Side-chain requirements of a minibinder against angiotensin-converting enzyme 2

A helical protein surface that mixes nonpolar side chains with amides and charges poses a chemical problem: a partner must cover the former while leaving the latter access to water or to hydrogen bonds. The target here, listed as angiotensin-converting enzyme 2 from Solanoideae and possibly a single domain, presented such a surface. All structures and binding outcomes below were predictions, with no affinity experiment behind them.

Target sequence: MSSGDGPKVSCEEIQMVQNRIEYCLRQYMSRKEVVNTLFIQDNIEPTFTELVWQKLEEENQEFFQAYYLKLMVKEQIIEFNRLLSEQVKMTQQVPSAIASLPMSNGCNIMPNFFKKT

Starting binder sequence: DEEEDEEEAVAEIREAADELQDLLLKGDVPAAVFVEILEFLRDVVRRLRSGDLDPREALRGMRRKVRGLLAVEEDEEEEEEED

Backbone model:
Amino acid sequence: MSSGDGPKVSCEEIQMVQNRIEYCLRQYMSRKEVVNTLFIQDNIEPTFTELVWQKLEEENQEFFQAYYLKLMVKEQIIEFNRLLSEQVKMTQQVPSAIASLPMSNGCNIMPNFFKKT
Amino acid sequence: DEEEDEEEAVAEIREAADELQDLLLKGDVPAAVFVEILEFLRDVVRRLRSGDLDPREALRGMRRKVRGLLAVEEDEEEEEEED
């Protein structure tokens, strides 16, 4: 008799998704962006990514609280720069340094909690 | 002269951005610092949107806020100085 199991999720698949989520966190991506990216680029089901994300949140509450604050600050910096550029009446485009926050440098500030395995 | 004022404003925006990026990139910055800067940014953005705040005053206030937060960190490092 089959066990009646739905799709089986191995520990290896969970670790793969966790590693990919960690990579996206270094890019300061929101949860929705991460879910979308993993679906489009890695063919990972959105509901699976969200379950793994929820598990990571529960296990790393302090990290994610700070992470969400950093995302909010990033969004306000982008809006701040947009508004300043419009009100200074620039004939040029918005300064690119602010619009493109350094994503690779974010990796140096991430805790290594994923590397225990 | 108006073109020179605009170029100075753009340069000030870049410097403010660098200071904010430096704050954002610090891995040991307490959450309370990010909450404080977030609240300040939200207020500044709101006033800029409504036209109640001059852009140069907004930049000056932002730079002063960030530098005040970073200066606290620098004071702690000076206590560890050695010759």
């Amino acid at each position: 008799m089959s066990s009646g199991d739905g799709p089986k999720v191995s520990c290896e698949e969970i670790q793969m998704v966790q590693n990919r989520i960690e990579y996206c966190l270094r890019q300061y991506m929101s949860r929705k962006e991460v879910v979308n990216t993993l679906f489009i680029q890695d063919n990972i089901e959105p509901t699976f990514t969200e379950l793994v994300w929820q598990k990571l949140e529960e296990e790393n509450q302090e990290f994610f609280q700070a992470y969400y604050l950093k995302l909010m600050v990033k969004e306000q910096i982008i809006e701040f720069n947009r508004l300043l550029s419009e009100q200074v009446k620039m004939t040029q485009q918005v300064p690119s340094a602010i619009a493109s926050l350094p994503m690779s440098n974010g990796c140096n500030i991430m805790p290594n909690f994923f590397k225990k395995t | 002269d108006e073109e020179e004022d605009e170029e100075e404003a753009v340069a000030e925006i870049r410097e403010a951005a660098d200071e904010l990026q430096d704050l954002l990139l610090k891995g040991d910055v307490p959450a309370a610092v990010f909450v404080e800067i977030l609240e300040f940014l939200r207020d500044v953005v709101r006033r800029l949107r409504s036209g109640d705040l001059d852009p140069r005053e907004a930049l000056r206030g932002m730079r002063r806020k960030v530098r005040g937060l970073l200066a606290v960190e620098e004071d702690e490092e000076e206590e560890e100085e050695e010759d």

The 83-residue starting binder could not be placed reliably on the target. Each mutant was made from, and compared with, the incumbent, the best design up to that point. Mutations always refer to the binder.

(1) L41V/R42I/L48M, all in the second helix, had a negative predicted effect. Neither this mutant nor its parent adopted a dependable binding mode, so contacts offered no explanation. The starting design remained the incumbent.

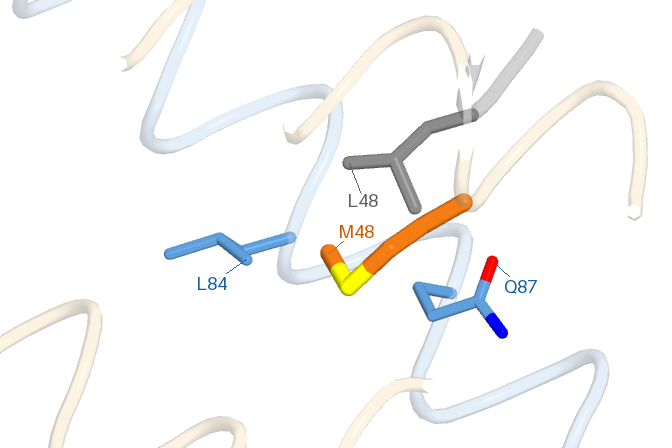
L48M near target L84 and Q87, with the old binder overlaid on the new pose; in all close-ups the old side chain is gray, the new one orange and target residues blue. The close-ups each come from a single predicted structure, whose polar contacts are dashed; the discussion ignores those that don't recur across predictions.

(2) For E6Y/R49N the predicted effect was negative. The pair removed a charge from each of the first two helices, but placement stayed uncertain and the cause unclear. Neither mutation was kept.

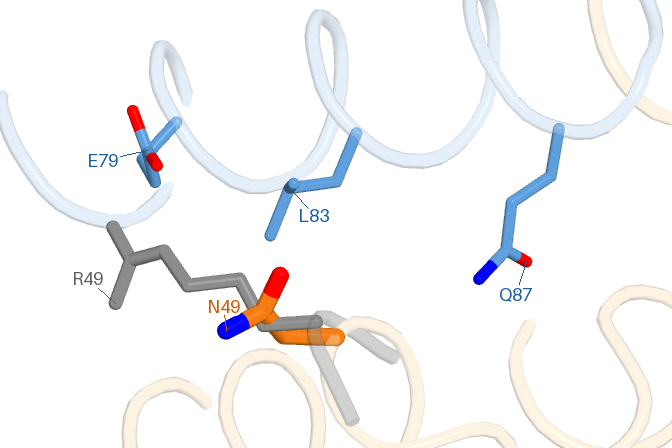
R49N with target E79, L83 and Q87.

(3) G27L had a positive predicted effect and became the incumbent. The binder now had a credible placement, although the new leucine, in the loop after the first helix, only grazed target K70. So small a contact hardly explains the gain; replacing a flexible glycine may have steadied the loop.

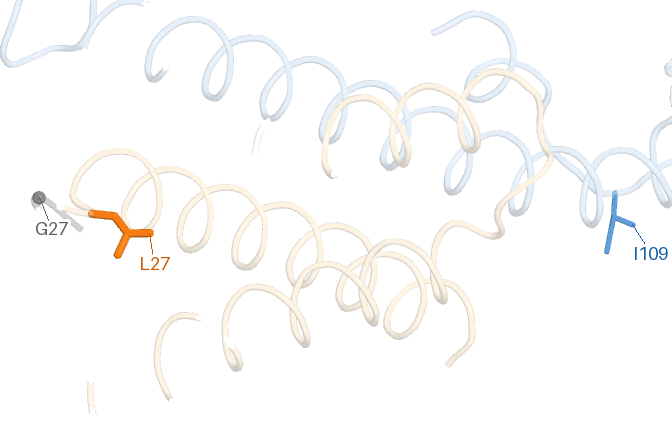
G27L with target I109.

(4) The predicted effect of K26I/L38M was strongly negative. Binder K26 had made no consistent contact, whereas L38 had rested against target M72 and V73. The mutant lost its defined placement and was discarded, though neither mutation could be blamed individually.

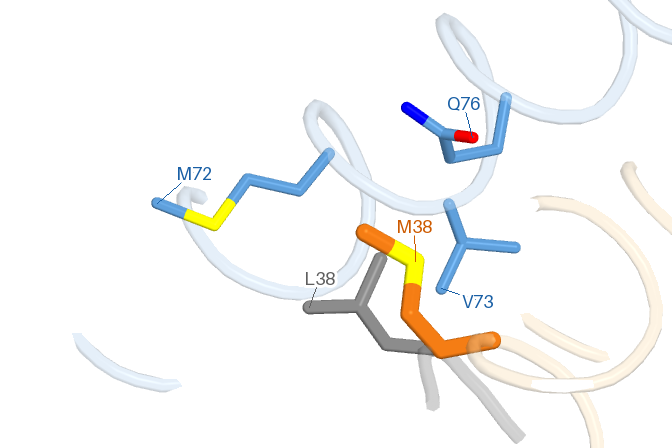
L38M with target M72, V73 and Q76, the mutant overlaid on the earlier pose.

(5) L38I/V45I was essentially neutral in the prediction, leaving the incumbent in place. Binder I38 added target L69 and Q76 to its neighbours, with a backbone hydrogen bond to the latter, and I45 added Q76 and L83. However, binder L41 left target V73 and binder R42 left Q76, so gains and losses may have cancelled.

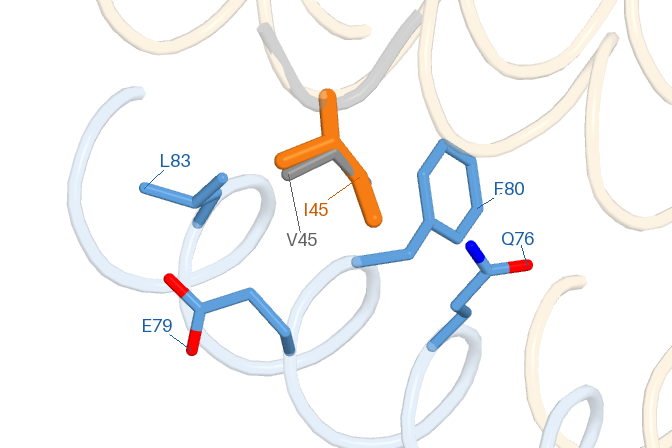
V45I with target Q76, E79, F80 and L83, the old binder overlaid on the new pose.

(6) With V10L/R14M/A31L the predicted effect was positive, and all three were carried forward. Binder L10 stayed on target V88, M14 met L84 where arginine had found no regular partner, and L31 spread across Q65, A66 and L69, the last of which alanine had only brushed. The binder repositioned, and its L27 backbone hydrogen-bonded to target K70. Added nonpolar burial on both helices plausibly helped.

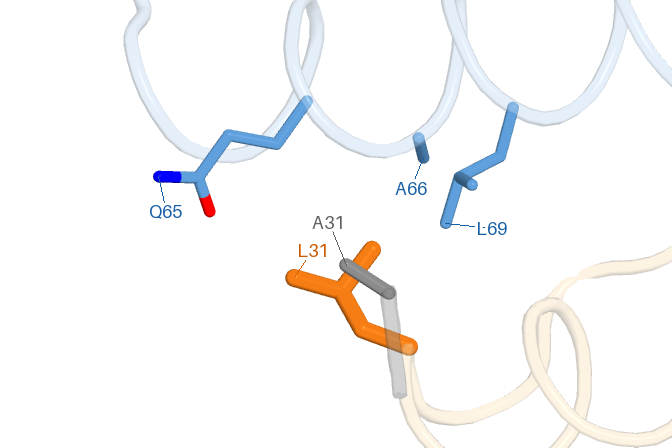
A31L with target Q65, A66 and L69, the old binder overlaid on the new pose.

(7) L24G/L31R/F34N produced a large negative predicted effect and was rejected. Binder L24 had covered target V73, L31 the patch from Q65 to L69, and F34 both L69 and K70. Removing three hydrophobic side chains together probably explains why no reliable complex remained.

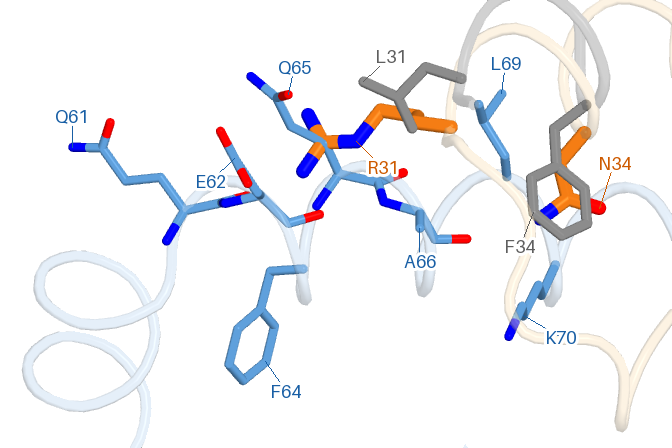
L31R and F34N with target Q65, A66, L69 and K70, the mutant overlaid on the earlier pose.

(8) For L41A alone, the predicted effect was sharply negative. Leucine had lain against target V73 and Q76; with alanine, the binding mode became uncertain. A methyl group was presumably too short to fill this central space, and leucine was retained.

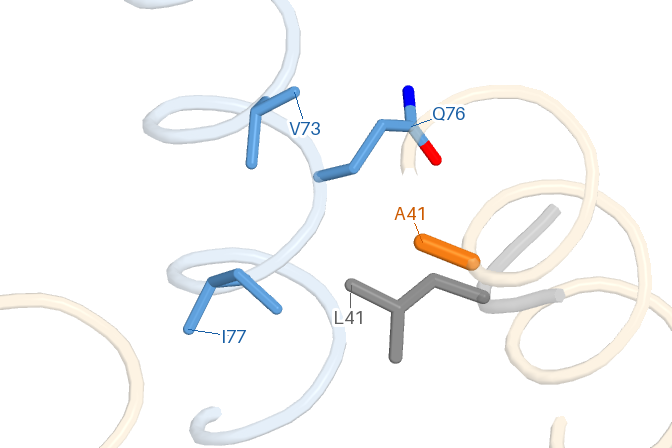
L41A with target V73, Q76 and I77.

(9) L24Q also had a strongly negative predicted effect and was dropped. Leucine had shielded target V73, and the glutamine mutant could not be docked with confidence. Since glutamine is comparable in size, the position appeared to need nonpolar bulk, consistent with the earlier glycine-containing mutant.

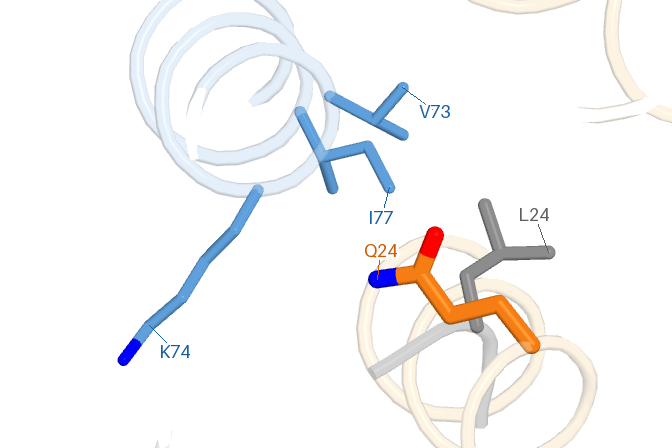
L24Q with target V73, K74 and I77.

(10) The predicted effect of E7A/A17S was positive, making it the incumbent. Binder S17 kept alanine's contact with target F80 and added a hydrogen bond to N81, while A7 lightly met V88 and Q92, where glutamate had made no lasting contact. A small hydroxyl suits an amide beside an aromatic ring, but the binder also moved, and the two contributions were not separated.

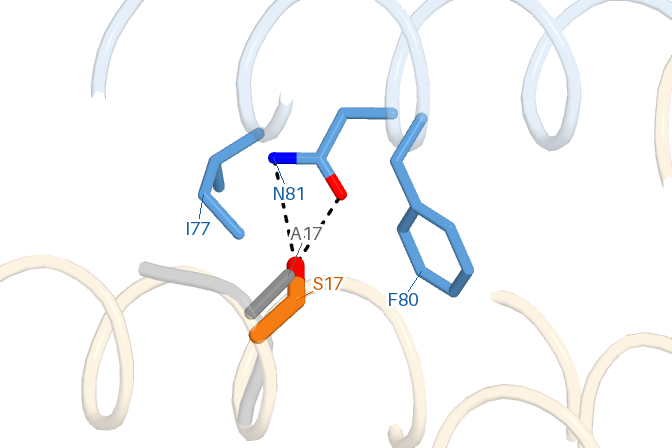
A17S with target I77, F80 and N81, the old binder overlaid on the new pose.

(11) V44G gave a large negative predicted effect, so valine stayed. Its contact with target F80 disappeared, as did that between binder M14 and target N81. Glycine probably both uncovered the ring and weakened the second helix.

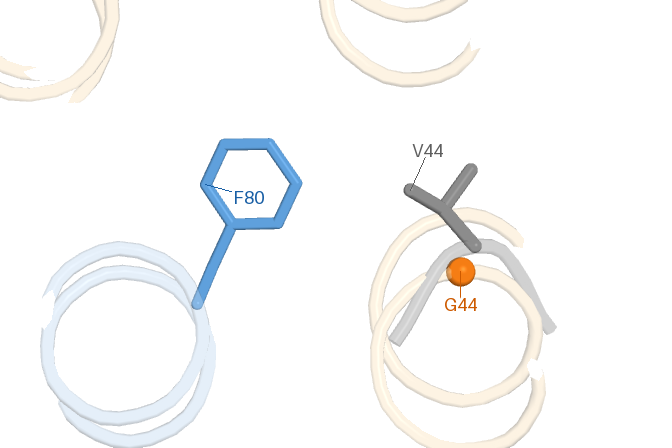
V44G with target F80.

(12) For L25F/V35E/L48M the predicted effect was negative, and the incumbent stood. Binder F25 reached target V73 and K74 but lost the backbone hydrogen bonds to Y28 and K70. Binder E35 put a charge against target L69, and M48 extended to L84. Elsewhere contacts were both made and broken, with binder L24 leaving target V73. The lost bonds or the misplaced charge may have outweighed the wider coverage.

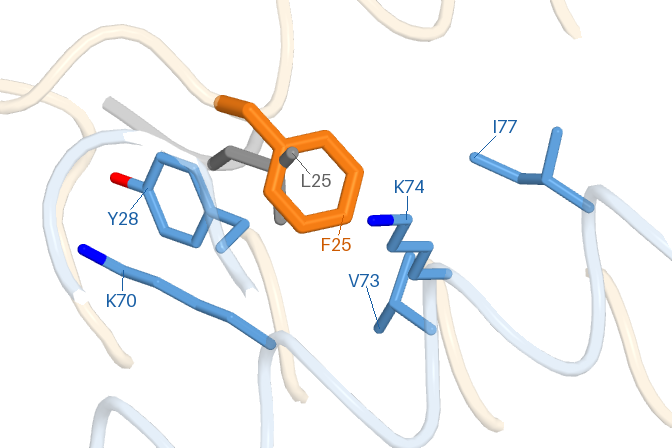
L25F with target Y28, K70, V73, K74 and I77.

(13) F34L made no appreciable predicted difference and was not adopted. Leucine preserved the contacts with target L69 and K70 and added A66, while binder L25 gained target K74. An aromatic ring thus seemed dispensable when another hydrophobic group took its place.

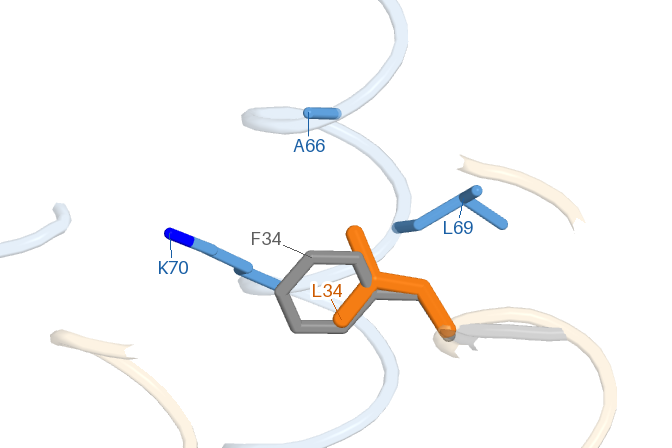
F34L with target A66, L69 and K70, the old binder overlaid on the new pose.

(14) L10M/L31R was strongly negative in its predicted effect and was set aside. Binder M10 still met target V88. Binder R31 hydrogen-bonded to target Q65 but gave up A66, and binder M14, Q21 and L41 each lost a contact. Both mutants containing R31 fared badly, suggesting that charge suits this patch poorly, although it was never tested alone.

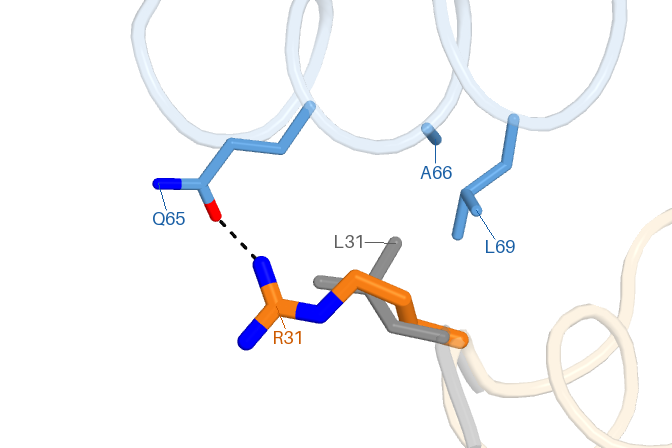
L31R with target Q65, A66 and L69.

(15) V45I/D54E carried a large negative predicted effect and was not kept. Binder I45 again reached target L83, and loop position 54 remained free of stable contacts. In the first helix, D18 lost its hydrogen bond to target N81, and M14 and Q21 parted from target L84 and K74. Because V45I had also appeared in a neutral mutant, its role was uncertain.

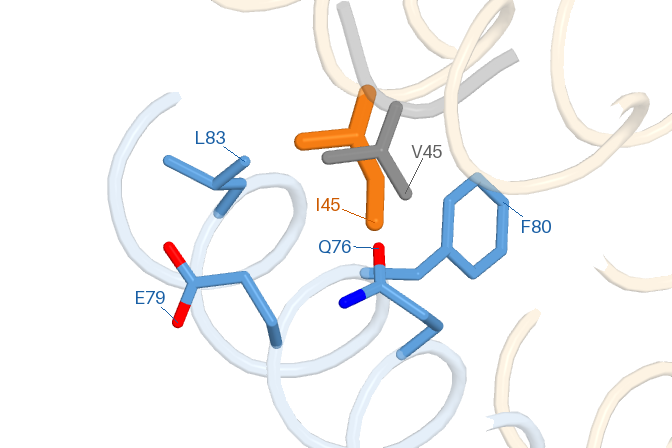
V45I with target Q76, E79, F80 and L83.

(16) The predicted effect of Q21L/L53F/D83A was strongly negative, and the incumbent was unchanged. Binder L21 added target V73, loop residue F53 reached F80 and L84, and the terminal A83 stayed unengaged. Meanwhile binder L31, V35 and R42 lost target A66, L69 and Q76, respectively. The new hydrophobic contacts may have come at the cost of the second helix's fit.

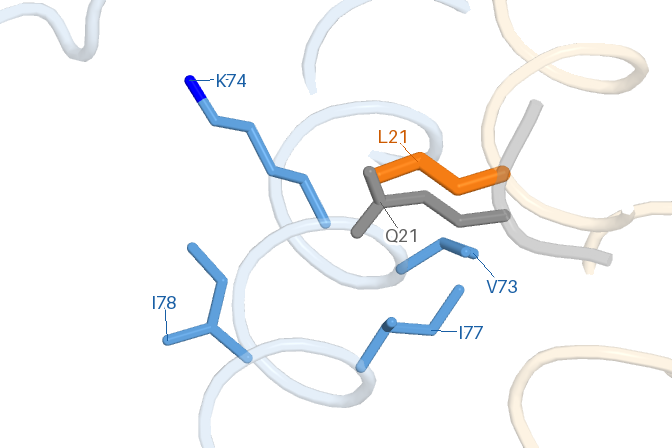
Q21L with target V73, K74, I77 and I78.

(17) E3I/L41M had a negative predicted effect and was rejected. Binder position 3 still met target T91, and position 41 still met V73, Q76 and I77. With the partners unchanged, the contacts did not account for the decline.

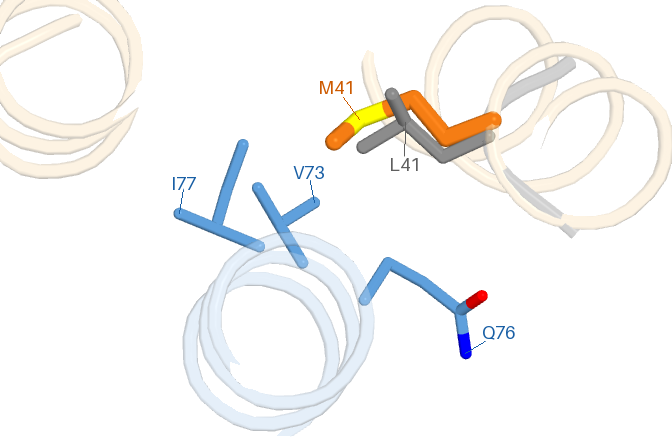
L41M with target V73, Q76 and I77, the old binder overlaid on the new pose.

(18) For A11R/L38I the predicted effect was positive, and both were adopted. Binder I38 added target L69 to M72 and V73, R11 skimmed V88 and Q92 where alanine had been unengaged, and binder M14 gained target S85. Isoleucine may fit this nonpolar patch better, but its earlier pairing had been neutral, so it could not take sole credit.

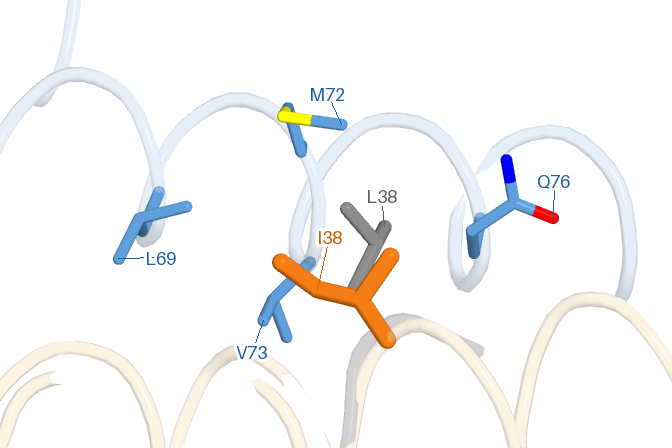
L38I with target L69, M72, V73 and Q76.

This last mutant, E7A/V10L/A11R/R14M/A17S/G27L/A31L/L38I relative to the start, was the best overall. It had a confidently modelled interface and was predicted to bind far better than the starting design.

Final binder sequence: DEEEDEAEALREIMEASDELQDLLLKLDVPLAVFVEIIEFLRDVVRRLRSGDLDPREALRGMRRKVRGLLAVEEDEEEEEEED

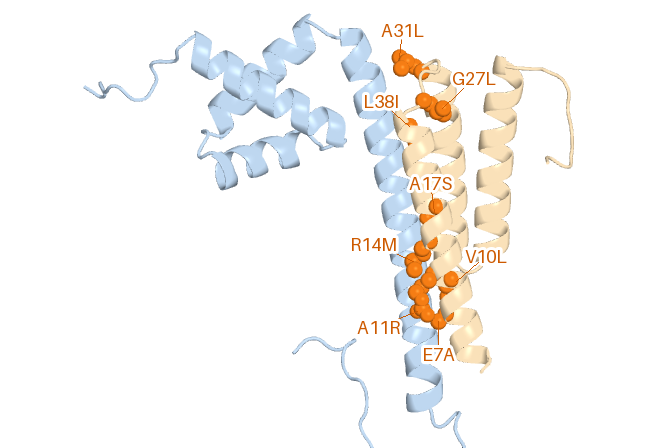
The final complex, with the target pale blue, the binder pale orange and side chains differing from the start as orange spheres.

The predictions favored continuous nonpolar coverage of the target helix from Q65 to V88. Single mutations supported this most directly at binder L24 and L41, around target V73, and V44, against F80; they also favored leucine over glycine in the loop at 27. Binder L31, F34, V35 and I38 covered target L69, with leucine an acceptable alternative at 34, while L10, I13, M14 and L48 covered the stretch from F80 to V88.

Polar groups in the favored model had specific partners: binder S17 and D18 bonded to target N81, binder R49 formed a salt bridge with E79, and the backbones of L25 and L27 bonded to K70, with L25 also bonding to Y28. The predictions argued against shrinking binder positions 41 or 44, making 24 polar and, less certainly, placing charges at 31 or 35. Extra hydrophobic bulk was not favored in mutants that also lost established contacts.